The target is a DUF6378 domain-containing protein from Actinomycetota.

Target sequence: MSETILQEAQRLVHGDRQGDYGHPYDDYTRTGRMWGAILDGWLRQQPGFAHIPPVPDVDPCVGTLLMAAVKISRQVNRPKRDNMTDLAGYAECTQMCVERAAELEARDG

Starting binder: SKRRKEIMDKLFALLALMAAFNAYQKGMPYYTEEYVKALMKLYAKLEGSDEILEELEDAFDEGPEAAEDVAMAEYIKLVAELDQ

Folding the sequences together gives this model.
Amino acid sequence: MSETILQEAQRLVHGDRQGDYGHPYDDYTRTGRMWGAILDGWLRQQPGFAHIPPVPDVDPCVGTLLMAAVKISRQVNRPKRDNMTDLAGYAECTQMCVERAAELEARDG
Amino acid sequence: SKRRKEIMDKLFALLALMAAFNAYQKGMPYYTEEYVKALMKLYAKLEGSDEILEELEDAFDEGPEAAEDVAMAEYIKLVAELDQ
């Protein structure tokens, strides 16, 4: 195919993915809440950490970067075109999350 | 396996530390410099590395953003190890 990874990522993020999962901000807000709960439970099991403040939700802008980092790691381990398409897609999702967060903050404030 | 569990424990500690950097930057209650440094020590203990503790603390003294960069580099390394 003649499609670049940037063109493919644009199509997937703003088409099929957004149709299936909604806006990345909403998707990663849900995921970040679940990650926070898992981290909280694990940390409270560690010696000296039974009485800690709640672990916060993982911010959507951070969660998308964590996923981008997975694609970098996989590319280092074994090069694949899909890793680069996914990396580009997560970069786009990260910026979408940043912009939506700013939009929501402006609307509330 | 034992190796996989060790890597997962490191990942959980590292992710909790990264969340704490964010909470500290936002001024969230009880996310003090002392607590964030306690989480750095937890991760360093699991890694068995005094060098990573020094690197994290030095970076944190420059600013939470610098410390977060160190943590992200560690995260990428651990994810790569998990895939092996």

Nothing here has been measured; the structures and all effects on binding are computed predictions.

The first trial makes Leu42→Val/Asp83→Glu in the binder. Leu42, on helix 2, lies against target Trp42, Gln46 and Phe49, while Asp83, on helix 4, grazes target Arg74. The predicted outcome is a large loss of affinity. The variant cannot be placed reliably, so its contacts are unknown, though valine may be too short to fill leucine's space.

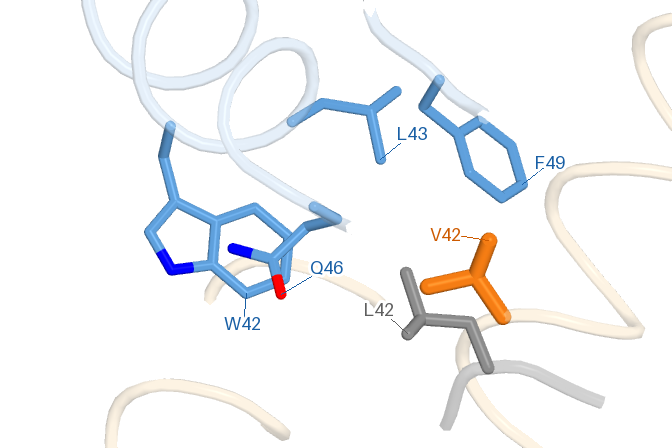
Binder Leu42→Val beside target Trp42, Gln46 and Phe49, with the old side chain gray, the new one orange and target residues blue. The close-ups each come from a single predicted structure, whose polar contacts are dashed; the text counts only contacts that most of the models share.

Trial 2 is Tyr30→Lys/Lys41→Arg. Tyr30, in a binder loop, touches target Pro53; Lys41, on helix 2, has no lasting partner. For this variant, predicted binding improves, and it becomes the best design so far. Lys30 still meets target Pro53 and Arg41 stays free, but binder Ala16, Asn22 and Ala23 pick up target Val55, Val62 and Pro56, respectively, as some other contacts lapse. Helix 1 may sit better, though neither mutation can be credited alone.

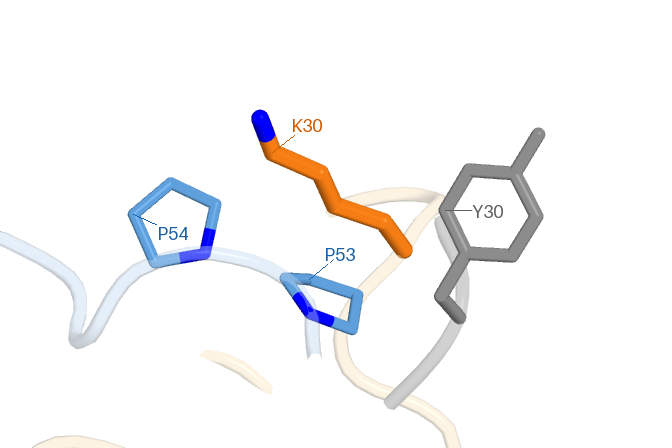
Binder Tyr30→Lys beside target Pro53 and Pro54.

Trial 3 examines Phe12→Tyr/Gln84→Ser. Phe12, on helix 1, rests on target Leu39 and Trp42, and the terminal Gln84 brushes target Asn77. Computed binding is essentially unaffected, and the pair is not kept. Tyr12 has the same partners, suggesting that the ring matters and the hydroxyl is tolerated. Ser84 makes no persistent contact.

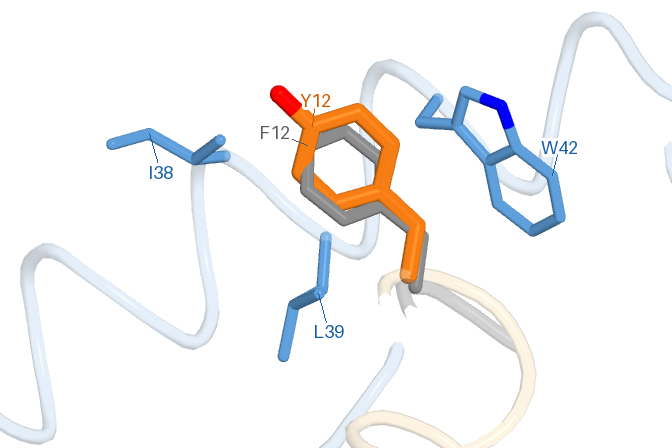
Binder Phe12→Tyr beside target Ile38, Leu39 and Trp42.

Next, Phe12→Ile/Ala13→Arg replaces that same ring and its neighbour, which also touches target Trp42. The pair is worth a look because it is predicted to impair binding severely. No dependable arrangement emerges. Losing the flat ring, or crowding the tryptophan with a long charged side chain, could each be responsible.

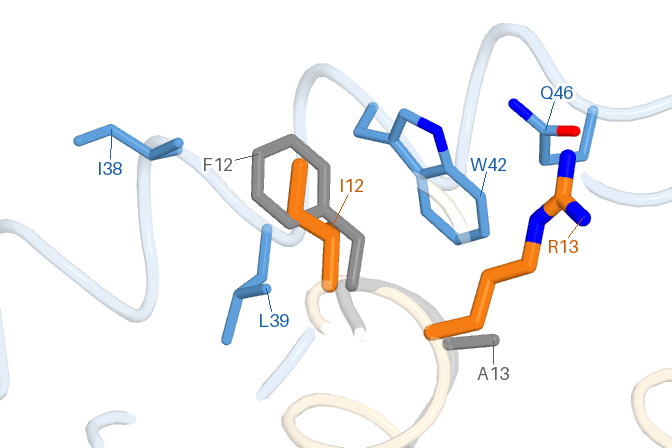
Binder Phe12→Ile/Ala13→Arg, overlaid on the earlier design's pose, with target Ile38, Leu39, Trp42 and Gln46.

Trial 5, Ala38→Arg/Leu39→Tyr, is on helix 2, where both old residues touch target Phe49 and the leucine also meets target Leu43. Modelled binding after the change deteriorates sharply. The new side chains keep those partners and Tyr39 adds target Ile52, but binder Tyr35 loses its hydrogen bond to the target Pro53 backbone and helix 1 sheds some packing. The added bulk may wedge the surfaces apart.

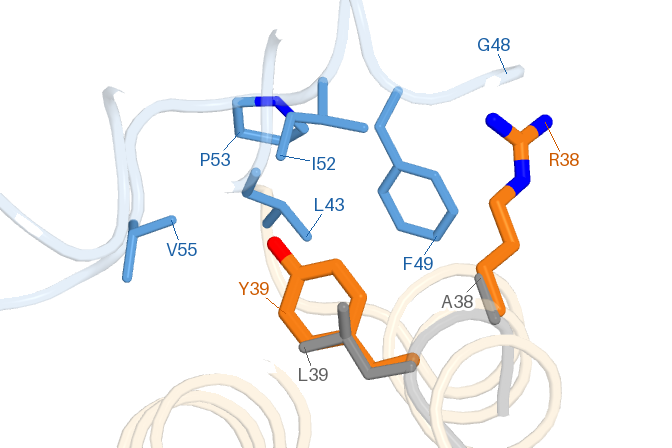
Binder Ala38→Arg/Leu39→Tyr near target Leu43, Phe49 and Ile52.

Trial 6 is Leu15→Val/Ala80→Leu. Leu15, on helix 1, contacts target Leu39 and Leu66; Ala80, on helix 4, hydrogen-bonds through its backbone to target Ser73. The prediction is a gain of affinity, and both mutations join the best design so far. Val15 keeps its partners, Leu80 lies against target Ser73 and Val76, and binder Asp83 and the Val79 backbone now hydrogen-bond to that serine. Some packing is lost elsewhere, but a smaller residue on one helix and a larger one on the other plausibly improve the overall fit.

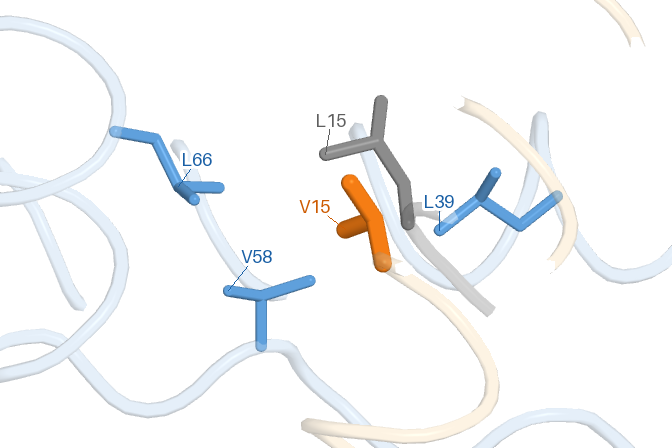
Binder Leu15→Val among target Leu39, Val58 and Leu66.

Tyr35→His/Leu39→Val returns to helix 2. Tyr35 lies on target Ile52 and Pro53 and hydrogen-bonds to the backbone of target Pro53 and Pro54; binder Leu39 meets target Leu43 and Phe49. For this variant, binding is expected to deteriorate greatly. His35 retains the packing without the hydrogen bonds, and Val39 hardly reaches target Phe49. Both replacements seem too short.

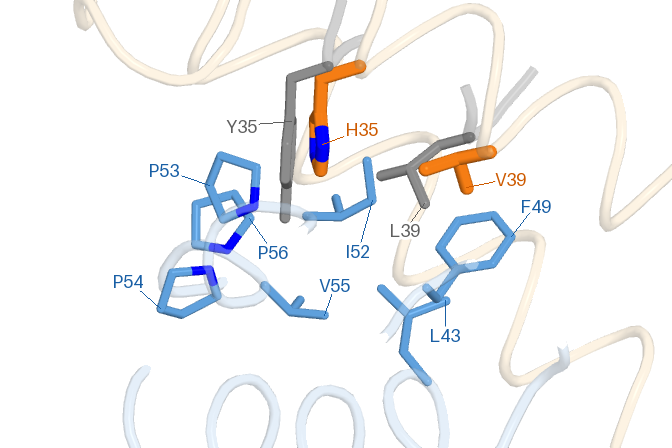
Binder Tyr35→His/Leu39→Val with target Leu43, Phe49, Ile52, Pro53 and Pro54.

Trial 8 examines Ala13→Phe/Tyr75→Met. Ala13 touches target Trp42, while Tyr75, on helix 4, lies against target Leu66 and Ala69 and hydrogen-bonds to that leucine's backbone. Predicted binding is greatly diminished, and no trustworthy complex results. Methionine cannot replace the tyrosine hydroxyl, and phenylalanine may not fit beside the tryptophan.

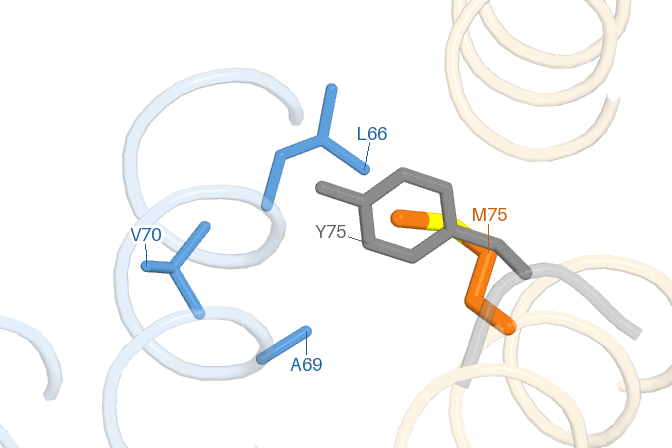
Binder Tyr75→Met with target Leu66, Ala69 and Val70.

In Lys30→Arg/Ala38→Val, the old residues touch target Pro53 and Phe49, respectively. The pair deserves attention because it badly impairs computed binding. Each position keeps its partner, yet binder Leu39 loses target Phe49 and binder Leu42 loses target Gln46. The branched valine may hold helix 2 off the surface, although the arginine's share is unknown.

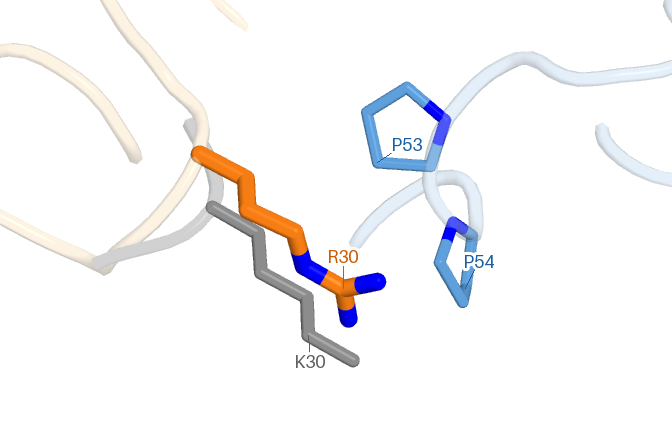
Binder Lys30→Arg beside target Pro53 and Pro54.

Trial 10 is Leu39→Ala/Asp83→Glu. The leucine sits against target Leu43 and Phe49; Asp83 hydrogen-bonds to target Ser73 and touches target Asn77. The predicted result is a large loss of affinity. Ala39 falls out of contact, while Glu83 switches to a salt bridge with target Arg74. That charge pair probably cannot repay the lost hydrophobic packing, and glutamate may carry its own cost.

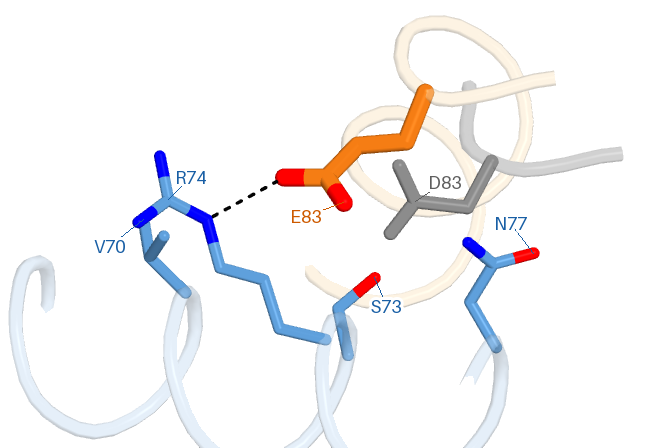
Binder Asp83→Glu near target Ser73, Arg74 and Asn77.

Ala19→Ile/Leu39→Val changes that leucine together with a helix 1 alanine resting on target Pro56 and Val58. For this variant, modelled binding falls steeply. Ile19 adds target Val55, but binder Ala16 loses it, binder Ala23 leaves target Pro56, and Val39 keeps only target Phe49. Isoleucine may displace its neighbours, though shortening binder position 39 could explain much of the loss.

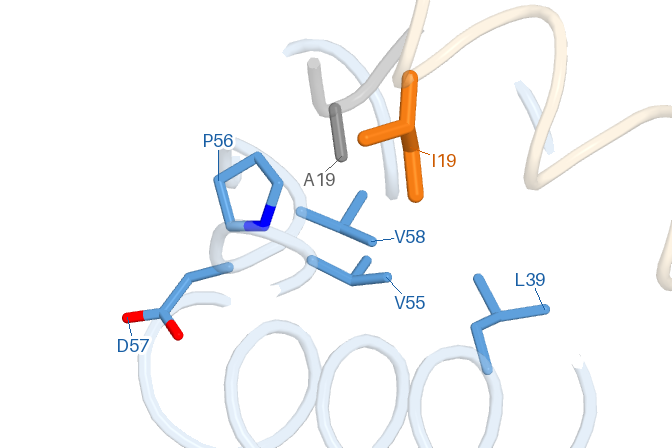
Binder Ala19→Ile beside target Val55, Pro56 and Val58.

Trial 12 examines Asp9→Ser/Tyr35→Lys. Asp9, on helix 1, touches and hydrogen-bonds to target Trp42, and Tyr35 holds the target loop from Ile52 to Pro54. Binding is predicted to be much weaker, with no reliable placement of the binder. Serine may fall short of the tryptophan, and flexible lysine is probably a poor substitute for a ring that positions a hydroxyl.

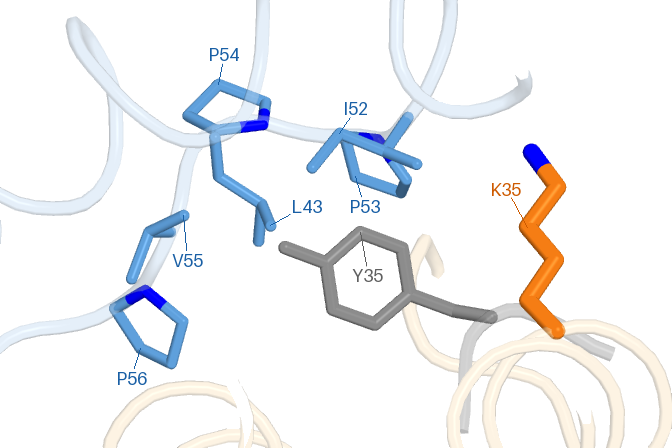
Binder Tyr35→Lys with target Ile52, Pro53, Pro54 and Pro56.

Leu11→Ile/Asn22→Arg alters helix 1, where Leu11 has no regular target partner and Asn22 only skims target Asp59 and Val62. The pair is worth a look because it improves predicted binding, and it enters the best design so far. Ile11 remains uninvolved, while Arg22 lies against both target residues and forms a salt bridge with the aspartate. Arginine's reach and charge are the likely explanation, though it is not tested alone.

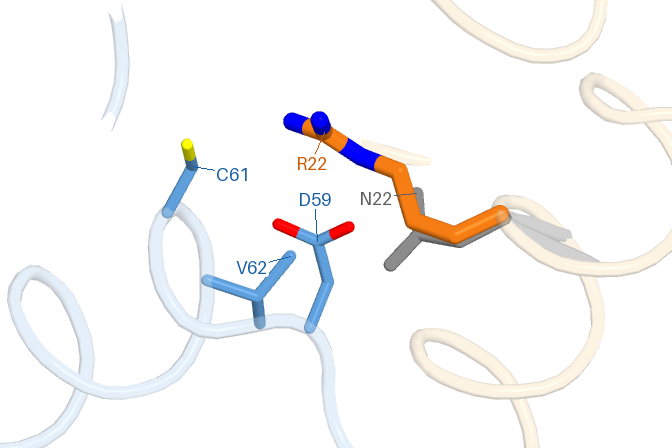
Binder Asn22→Arg beside target Asp59, Cys61 and Val62.

Trial 14 is Val15→Thr/Tyr31→Arg. Val15 touches target Leu39 and Leu66; Tyr31, in the binder loop, rests on target Pro56 and hydrogen-bonds to the target Pro54 backbone. Computed binding afterwards deteriorates sharply. Thr15 loses target Leu66, Arg31 merely grazes target Pro53, and binder Tyr35 loses its hydrogen bonds to the target backbone. A hydroxyl probably suits the leucine patch poorly, and the binder's neighbouring tyrosines may support each other.

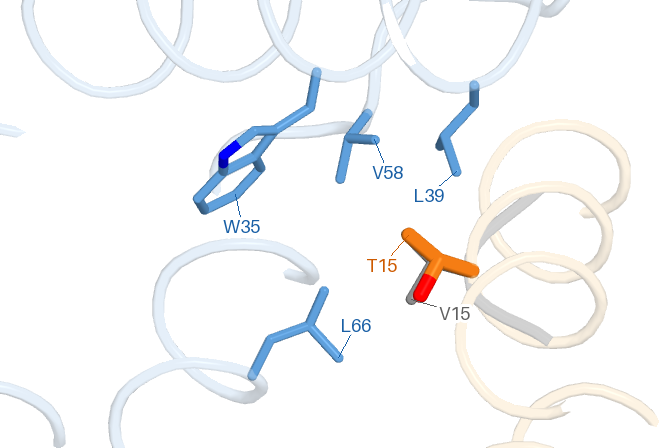
Binder Val15→Thr among target Trp35, Leu39, Val58 and Leu66.

Asp9→Phe/Tyr31→Val replaces residues that hydrogen-bond to target Trp42 and the target Pro54 backbone, respectively. The predicted outcome is a large drop in affinity. Phe9 still touches the tryptophan, Val31 scarcely reaches target Pro56, and binder Met18 and Arg22 leave target Val62. Nonpolar replacements apparently fail to make up for the missing hydrogen bonds.

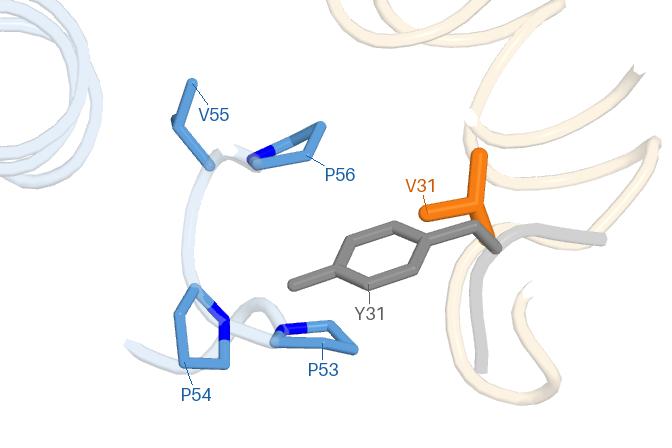
Binder Tyr31→Val beside target Pro53, Pro54, Val55 and Pro56.

Trial 16, Met72→Tyr/Val79→Tyr, is on helix 4. Met72 lies on target Leu65 and Leu66; Val79 touches target Val70 and hydrogen-bonds through its backbone to target Ser73. For this variant, binding is expected to worsen greatly. Neither tyrosine finds a lasting contact, and binder Arg22 loses its salt bridge. The rings may be too large for this helix to seat.

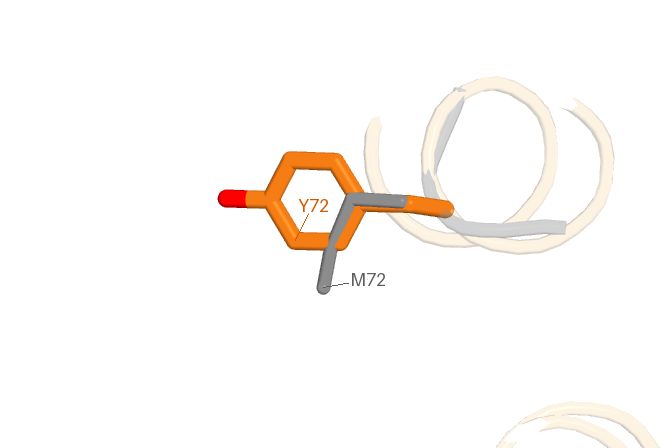
Binder Met72→Tyr, with the old binder overlaid on the new pose and no target residue near enough to draw.

Trial 17 examines Ala19→Tyr/Met72→Asp. Ala19 sits against target Pro56 and Val58, and Met72 against target Leu65 and Leu66. Modelled binding is severely diminished, and the geometry is too uncertain to read. Crowding by the tyrosine and a charge placed against leucines are both plausible causes.

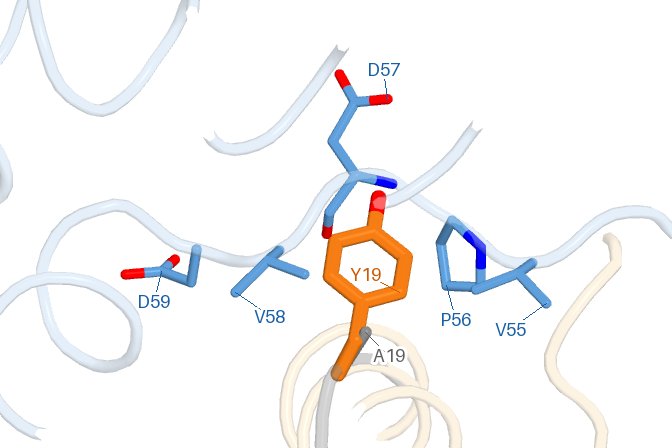
Binder Ala19→Tyr, overlaid on the earlier design's pose, with target Val55 through Asp59.

In Leu46→Met/Tyr75→Val, the helix 2 leucine touches target Trp42, and the tyrosine engages target Leu66 and Ala69. This pair merits a look because it impairs predicted binding, plainly but not drastically. Met46 keeps the tryptophan contact, whereas Val75 hardly reaches target Leu66 and loses the hydrogen bond to its backbone. Removing the tyrosine is the likelier cause.

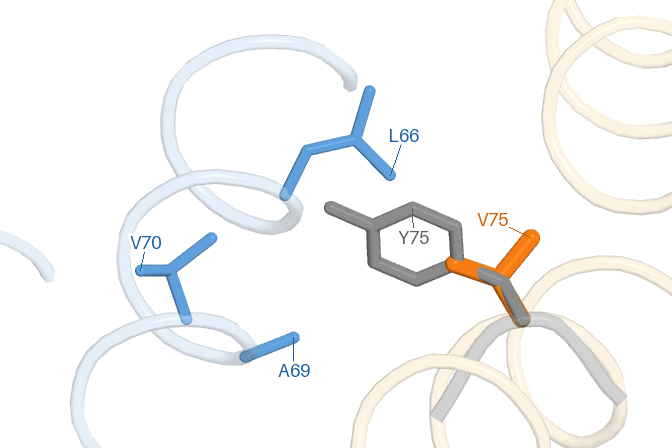
Binder Tyr75→Val with target Leu66, Ala69 and Val70.

Trial 19 is Tyr31→Asn/Leu42→Pro. Tyr31 engages target Pro54 and Pro56, and Leu42 meets target Trp42, Gln46 and Phe49. Predicted binding after these mutations deteriorates greatly. Asn31 just brushes target Pro53, Pro42 shifts to target Gly48 and Phe49, and binder Asp9 and Ala13 lose target Trp42. Proline probably distorts helix 2, compounding the loss of the tyrosine.

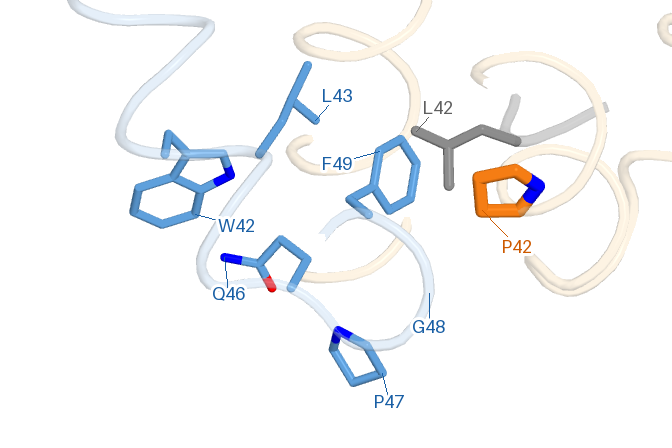
Binder Leu42→Pro near target Trp42, Gln46, Gly48 and Phe49.

The best design overall comes from trial 13. It carries Leu11→Ile/Leu15→Val/Asn22→Arg/Tyr30→Lys/Lys41→Arg/Ala80→Leu and is predicted to bind far better than the starting binder.

Final sequence: SKRRKEIMDKIFALVALMAAFRAYQKGMPKYTEEYVKALMRLYAKLEGSDEILEELEDAFDEGPEAAEDVAMAEYIKLVLELDQ

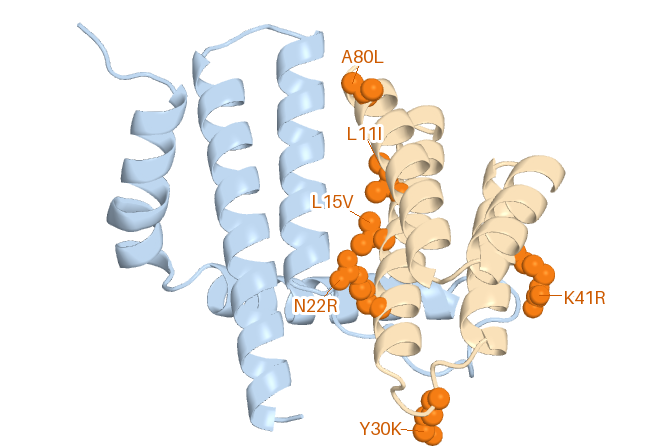
The final complex, with the target pale blue, the binder pale orange and side chains that differ from the start as orange spheres.

The predictions favor closely fitted hydrophobic side chains supported by well-placed polar groups, although paired mutations leave each position's preference an inference. Around target Trp42, Leu43 and Phe49, they favor binder Asp9, a phenylalanine or tyrosine at 12, leucines at 39 and 42, and small residues at 13 and 38. Along the target's Pro53 to Pro56 loop, they favor binder Tyr31 and Tyr35, which combine ring packing with hydrogen bonds to the target backbone, and a small residue at binder position 19. Target Asp59 is well served by long, positively charged side chains, here binder Arg22 and Lys26.

Against the target's helical stretch from Leu65 to Val76, the favored binder residues are the nonpolar Val15, Met72, Val79 and Leu80, with Tyr75 and Asp83 supplying hydrogen bonds. In the binder, the predictions argue against shrinking or enlarging Leu39, replacing the tyrosines at 31, 35 and 75, adding bulk at 13, 19, 38 or 79, putting polar groups at 15 or 72, and placing proline within helix 2.